Designing a minibinder for an ArsR family regulator

The site on this ArsR family transcriptional regulator from Arcobacteraceae poses a problem of mixed chemistry: hydrophobic side chains lie among lysines and carboxylates, so a partner must cover the former without stranding the latter away from water. All structures and outcomes here are computed rather than measured, with each verdict on binding predicted from a modelled interface.

Target sequence: MVKKAKKDISKNKKNIDYQSKVFALLGSEVRFRIVYLLLNNKELCVCDFCDILEMNQSPISQHLRKLKDAGILENKREKLAIFYFIPYSMREILQLLINSKAKE

Starting binder: SAAKMRALKEQSDQAARQYEAEKKQLEEQLKKAGDDPELRRQIEQMMLDVFMAFFNVQINLMAKRMEVAAKDRGDGDDDDFFFDDDFN

Here is the predicted structure of the unmutated complex.
Amino acid sequence: MVKKAKKDISKNKKNIDYQSKVFALLGSEVRFRIVYLLLNNKELCVCDFCDILEMNQSPISQHLRKLKDAGILENKREKLAIFYFIPYSMREILQLLINSKAKE
Amino acid sequence: SAAKMRALKEQSDQAARQYEAEKKQLEEQLKKAGDDPELRRQIEQMMLDVFMAFFNVQINLMAKRMEVAAKDRGDGDDDDFFFDDDFN
């Protein structure tokens, strides 16, 4: 049993490490809340996140950049502001991963 | 590096389009199955298999995008993102 488990971990290491990195990215309380908000609101600007999460713009912008780099969210310019949103390609997966609403 | 990120985004979008097409096709088959419990179970299993394959592809692409972005910033340490949460 131990030898088989040891070989299984070694054989699947790359996939396990990939999943671990993605979950670690989402394991940040702030980044988790950002994604939760975007699952429940079509789009939000940096100022919306600052107001809702009661945080300054610089840390919020850094978290948004990390999520954008991973492809979890994208931004678009609408005249006066930059809005962030979850692209359609990611929405169903993120909805499954972030199922944090209380059951009703 | 910008070209690499664009290719990864395109792969993610392609996987999503393929998943949506396969999901829609299986949903139509599920409607046609009626009250046949064995056929419904088989179709539902195929839908799960299609979703899990899609999930795995997207997770791997997210991780690859994170690697490319970290390399573009000059080999940033992944540990940095854990310590930003305590300060505004």

The 88-residue binder begins with helix 2 across the site and helices 1 and 3 making flanking contacts. Each mutant is made from the best design so far, the reference, and compared with it. Residues belong to the binder unless marked as the target's.

1. R17K/F54H/F55I/D85N reduces predicted binding. On helix 2, F55 rests against target I93 and L97, whereas the smaller isoleucine only grazes target I93 and L96. H54 still meets target I93, but positions 17 and 85 lose their faint contacts and the pose shifts. Thinner hydrophobic packing is a plausible cause.

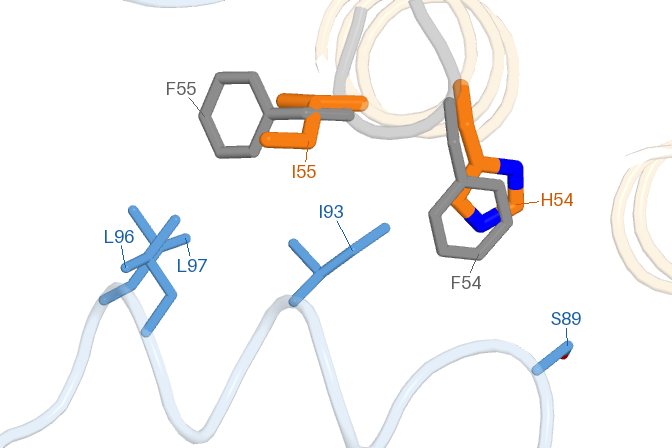
F55I and F54H beside target I93, L96 and L97, with old side chains gray, new ones orange and target residues blue. Throughout, dashed lines are the polar contacts of just the one model drawn; only those that persist from model to model count as bonds in the text.

2. With E20F/N60A/F81W/F82I, predicted binding is improved, and this becomes the reference. On helix 3, F81 has no stable partner, but tryptophan lies against target K66 and makes a backbone hydrogen bond with it. I82 brushes target R31. F20 and A60 keep the contacts with target Y88 and Y18, respectively, and may suit those rings by being less polar. No single substitution can be credited.

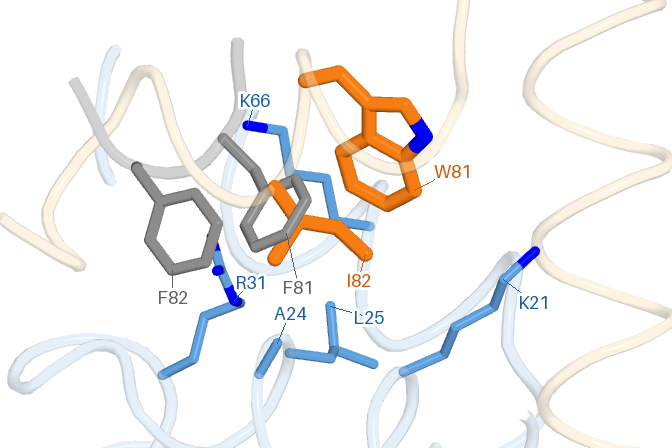
F81W and F82I near target L25, R31 and K66, with the old binder superposed on the new pose.

3. N56L/A60P/D78S/F87L lowers predicted binding. L87, in the terminal loop, gains target Q62 and H63, while position 56 loses a faint contact with target Q19 and position 78 stays unengaged. P60 still meets target Y18, but proline lacks an amide hydrogen and may strain helix 2.

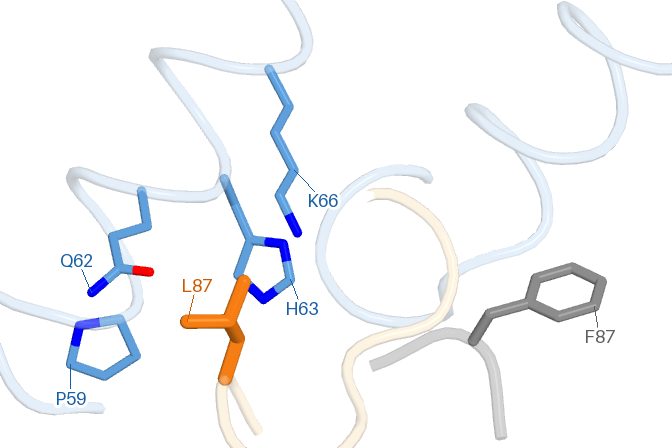
F87L beside target Q62 and H63.

4. For F55R/A63F, predicted binding is reduced. R55 abandons target I93 and L97 to hydrogen-bond with target Q19, while F63 keeps target Y18 and adds target K21. The polar bond may repay the lost packing poorly, although the extra bulk at 63 could also cost something.

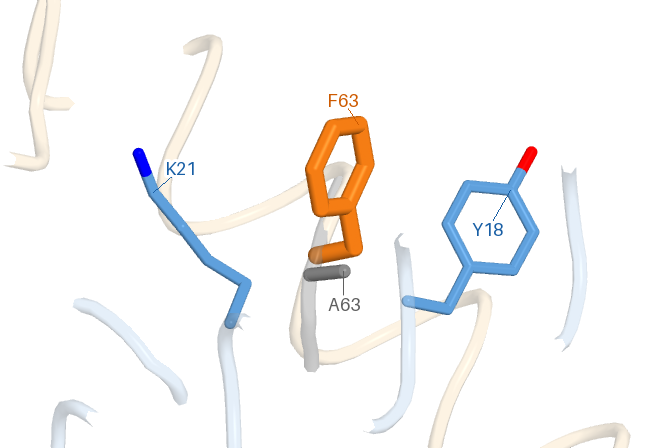
A63F beside target Y18 and K21.

5. F54Y/F55M improves predicted binding and is carried forward. Tyrosine keeps a ring against target I93 and adds a hydrogen bond to the backbone of target S89. Methionine, flexible but still nonpolar, retains target I93 and trades target L97 for L96. Nearby, F51 regains target E92 and I93. The pair seems to add a polar anchor while keeping the patch covered.

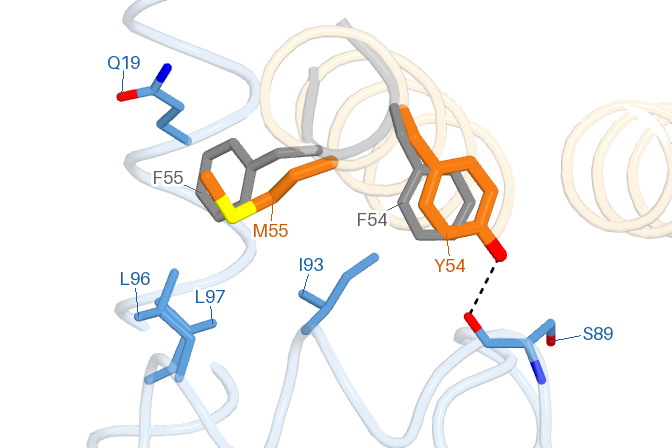
F55M and F54Y with target S89, I93, L96 and L97.

6. F51I/Y54F/Q58I/R73P gives reduced predicted binding. F51 spans target E92, I93 and L96, of which isoleucine keeps only the last, and F54 lacks the hydroxyl that bonds to target S89. I58 preserves its predecessor's contacts. P73 removes a positive charge near target K66, but any relief appears outweighed, and the pose moves.

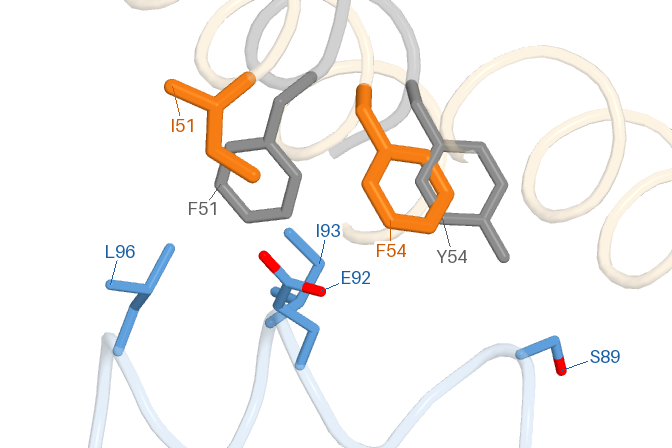
F51I and Y54F with target S89, E92, I93 and L96.

7. R41K/I59M leaves predicted binding essentially unchanged, so the reference stays. Position 41 has no lasting contact either way. I59 touches target Y18 and Q19, whereas the longer methionine reaches target Q19, V22 and F23. Elsewhere, R65 loses its hydrogen bond to the backbone of target D69, possibly offsetting a gain.

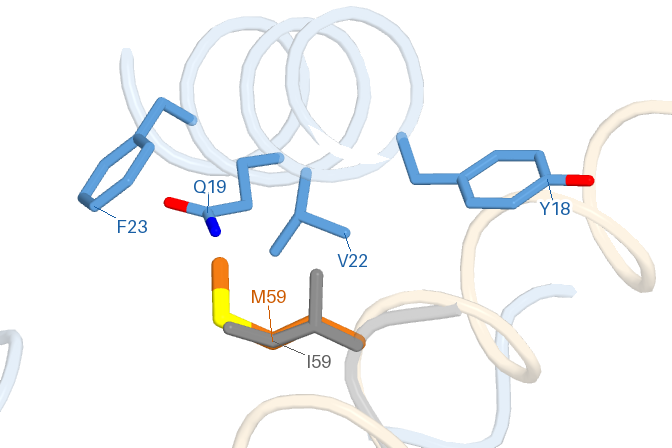
I59M among target Y18, Q19, V22 and F23.

8. With Q14E/A15L/I59M/D78V, predicted binding improves, giving a new reference. M59 again reaches target V22 and F23, while E14 and L15 stay off the interface. V78 rests on target K21, whose salt bridge passes from D78 to D79, and N56 gains a hydrogen bond to target Q19. Since I59M brings no net gain in mutant 7, its companions here probably matter.

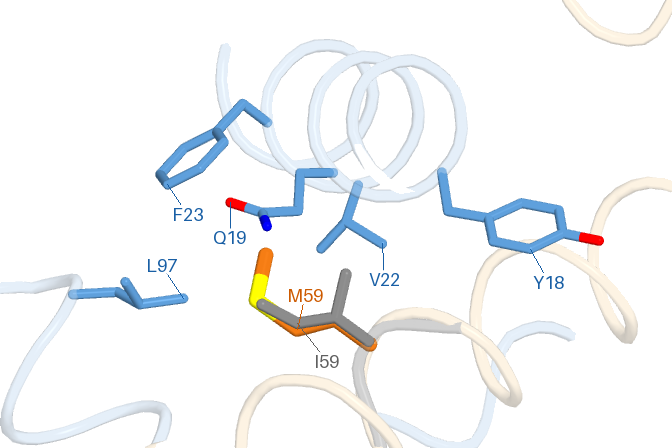
I59M with target Q19, V22, F23 and L97.

9. R17E/M62R/A63E/D84F sharply reduces predicted binding. No reliable pose emerges, so only the old contacts can guide us. M62 sits among target V22, I72 and M90, and A63 against target Y18, both likely to be costly places for a charge. F84 also cannot keep the salt bridge to target K66.

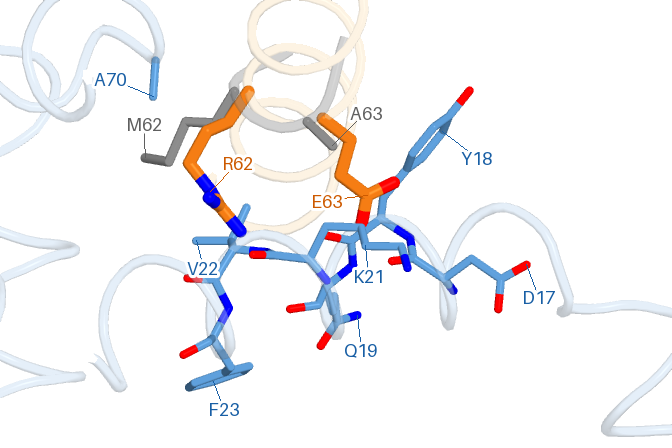
M62R and A63E near target Y18 and V22, superposed on the reference pose.

10. For Y54A/R65H/D79E/D86M, predicted binding is greatly reduced. A54 loses the bond to target S89 and scarcely reaches target I93, which F51 also releases. H65 drops the bond to target D69, E79 the salt bridge to target K21, and M86 some faint contacts. Uncovering target I93 is a likely contributor among these losses.

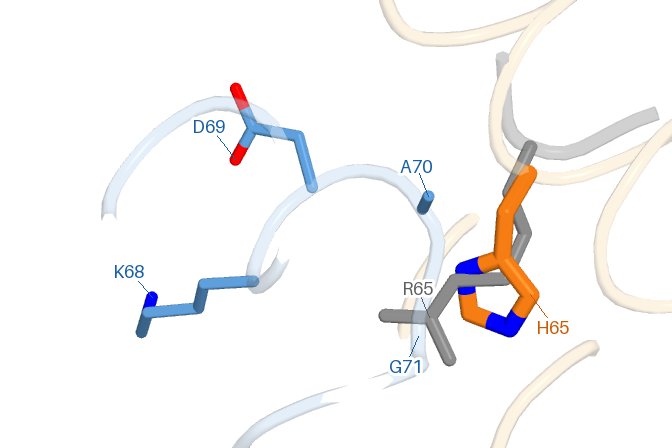
R65H beside target D69, A70 and G71.

11. V50L/K64Q makes little difference to predicted binding and is not kept. Neither residue at 50 engages the target, and glutamine lies against target Y18 as lysine does. That contact apparently needs no positive charge.

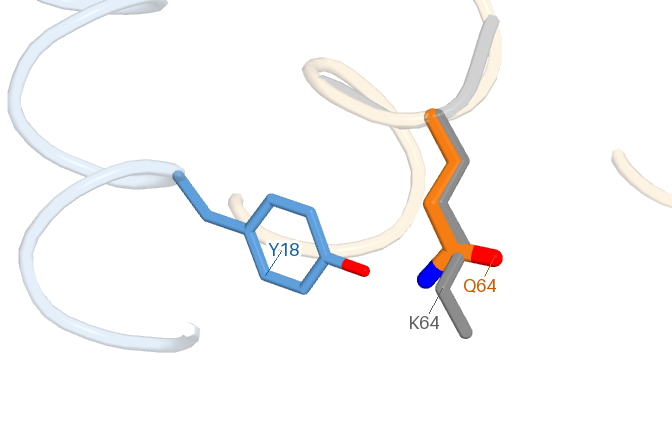
K64Q beside target Y18.

12. Y54F/M66Y/A69Q/F83L brings a large fall in predicted binding, with no trustworthy pose. F54 cannot make the hydroxyl bond to target S89, and a rigid tyrosine may not fit where M66 lies among target K21, L25 and A70. The effects at 69 and 83, formerly touching target D69 and grazing target A24, cannot be separated out.

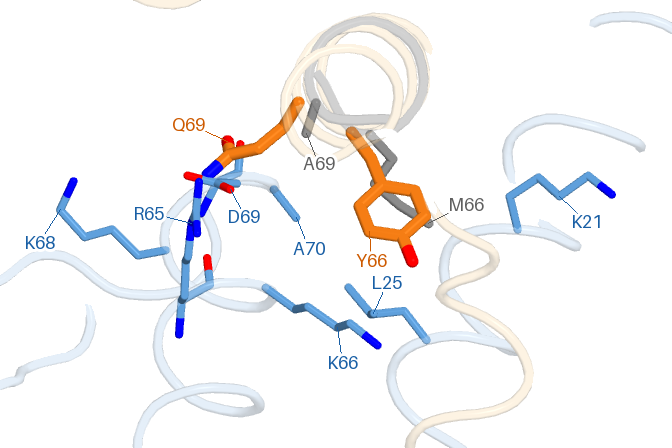
M66Y and A69Q near target K21, L25, D69 and A70, superposed on the reference pose.

13. With F20H/M55F/A60F/M62F, predicted binding drops steeply. All four positions keep their partners, and F55 even adds target L97 and F62 target G71, although D84 swaps its salt bridge with target K66 for a backbone hydrogen bond. The contacts hardly explain so large a loss; three new rings on helix 2 may crowd the interface.

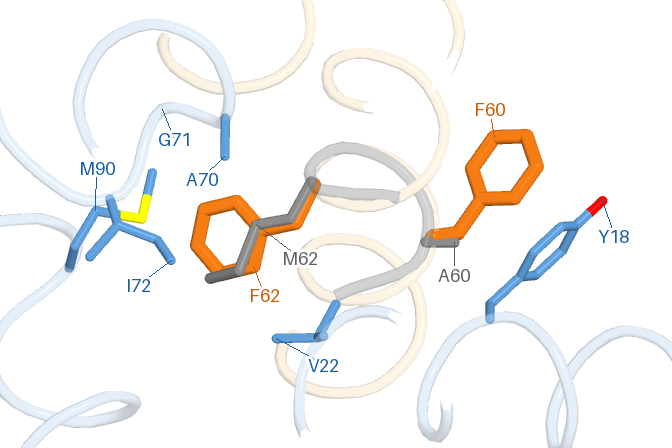
M62F and A60F with target Y18, V22, G71, I72 and M90.

14. K9Y/F51S/M62L/R65G strongly reduces predicted binding, and the binder cannot be placed with confidence. K9 only skims target E74, so suspicion falls on the others. Serine removes the ring covering target I93 and L96, leucine puts a branch where M62 fits, and glycine removes the arginine side chain while probably loosening helix 2.

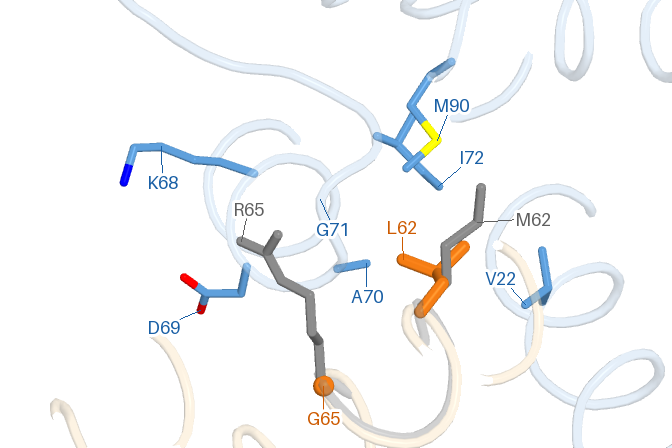
M62L and R65G near target V22, D69, I72 and M90, superposed on the reference pose.

15. After K64L/R65H, predicted binding is about the same, and the reference stands. L64 keeps target Y18. H65 retains target A70 but loses target G71 and the bond to target D69, while I82 and F87 gain contacts elsewhere. That bond seems dispensable, suggesting that R65H alone does not explain mutant 10.

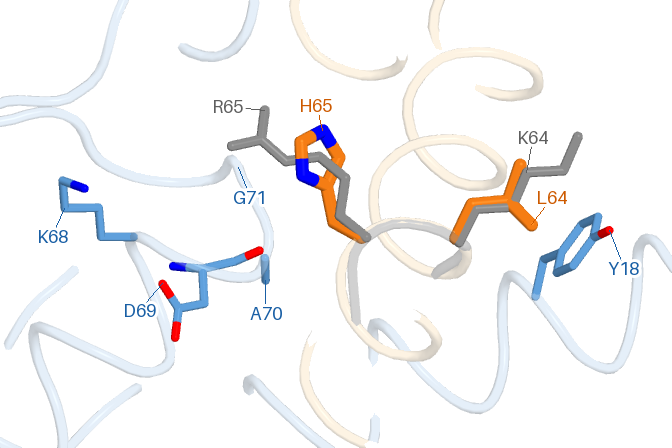
R65H and K64L with target Y18, D69, A70 and G71.

16. R17F/A69K leaves predicted binding roughly level and is not adopted. Position 17 remains out of steady contact. K69 touches target D69 as alanine does, but forms no salt bridge despite the opposite charges, which may be why nothing is gained.

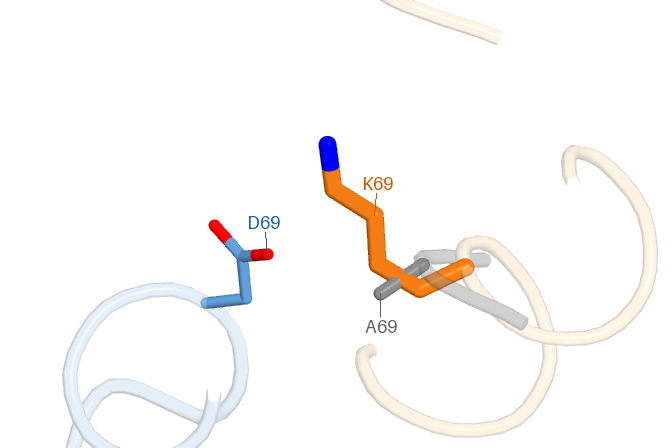
Binder A69K beside target D69.

17. For F51V/R65Y, predicted binding is severely reduced, and no dependable pose is found. Valine is probably too short to span target E92, I93 and L96 as F51 does. Tyrosine may also fit poorly against target A70 and G71, even though histidine is tolerated at 65 in mutant 15.

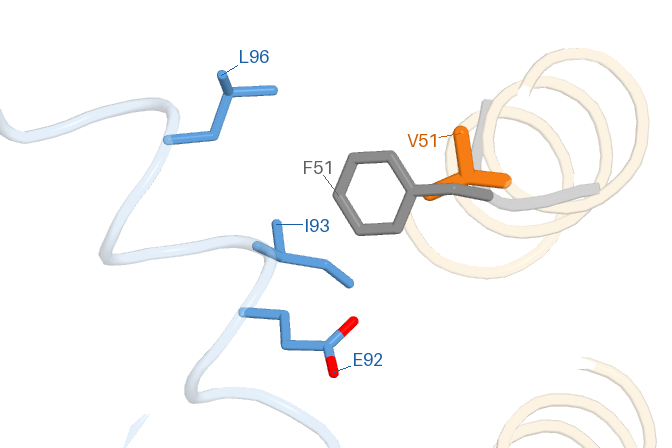
F51V near target E92, I93 and L96, superposed on the reference pose.

18. Y19K/K23V/M62F/D79M cuts predicted binding heavily. On helix 1, K19 takes over the salt bridge to target E92 from position 23, leaving one polar link where there were two. M79 touches target A24 but gives up the salt bridge to target K21. F62 again adds target G71, and its presence in two large losses suggests, without proving, that a ring fits badly here.

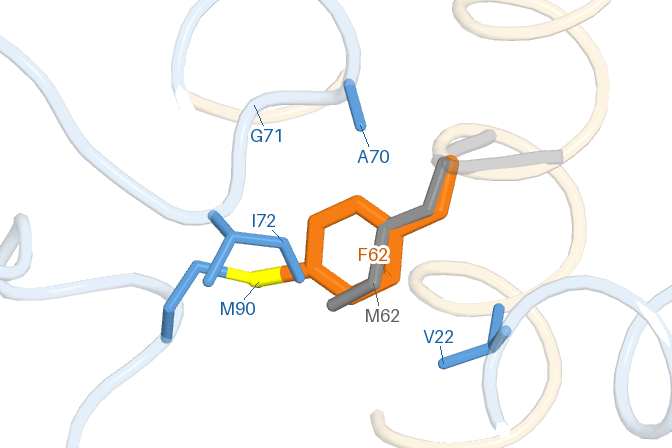
M62F among target V22, G71, I72 and M90.

19. With Y19H/M55E/R65V/I82A, predicted binding is much reduced. H19 keeps the hydrogen bond to target E92, but E55 loses target L96 and brings a presumably unwelcome charge to target I93. V65 only grazes target D69, and A82 loses both target A24 and the backbone hydrogen bond with target R31. The pose shifts, and M59 leaves target V22 and F23.

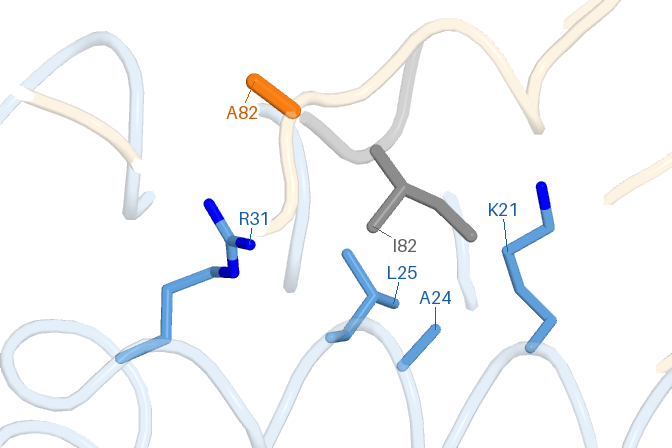
I82A near target A24, L25 and R31.

The best design is mutant 8, whose predicted binding is greatly improved over the start and whose interface is modelled with confidence. It carries Q14E/A15L/E20F/F54Y/F55M/I59M/N60A/D78V/F81W/F82I.

Final binder: SAAKMRALKEQSDELARQYFAEKKQLEEQLKKAGDDPELRRQIEQMMLDVFMAYMNVQMALMAKRMEVAAKDRGDGDVDDWIFDDDFN

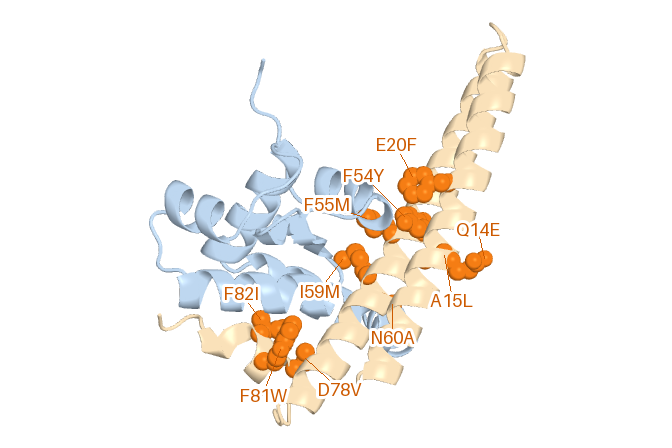
The final complex, with the target pale blue, the binder pale orange and side chains that differ from the start as orange spheres.

For this target, the predictions favor a closely fitted, largely nonpolar face on helix 2, though the grouped substitutions make each preference an inference. F51, Y54 and M55 cover the patch around target I93 and L96, with the tyrosine also bonding to the backbone of target S89. Flexible methionines at 59, 62 and 66 suit the surface formed by target V22, F23, L25, I72 and M90, and alanines at 60 and 63 leave room for target Y18.

Around that core, the predictions favor an aromatic F20 against target Y88, hydrophobic W81 and I82 near target L25 and A24, and polar partners for the charges: Y19 and K23 for target E92, D79 for target K21, and D84 for target K66. Positions 64 and 69 tolerate some change, and 65 accepts histidine. The predictions argue against shrinking 51 or 54, removing the hydroxyl at 54, placing charge at 55 or 62, adding rings at 62 or 66, and putting proline in helix 2.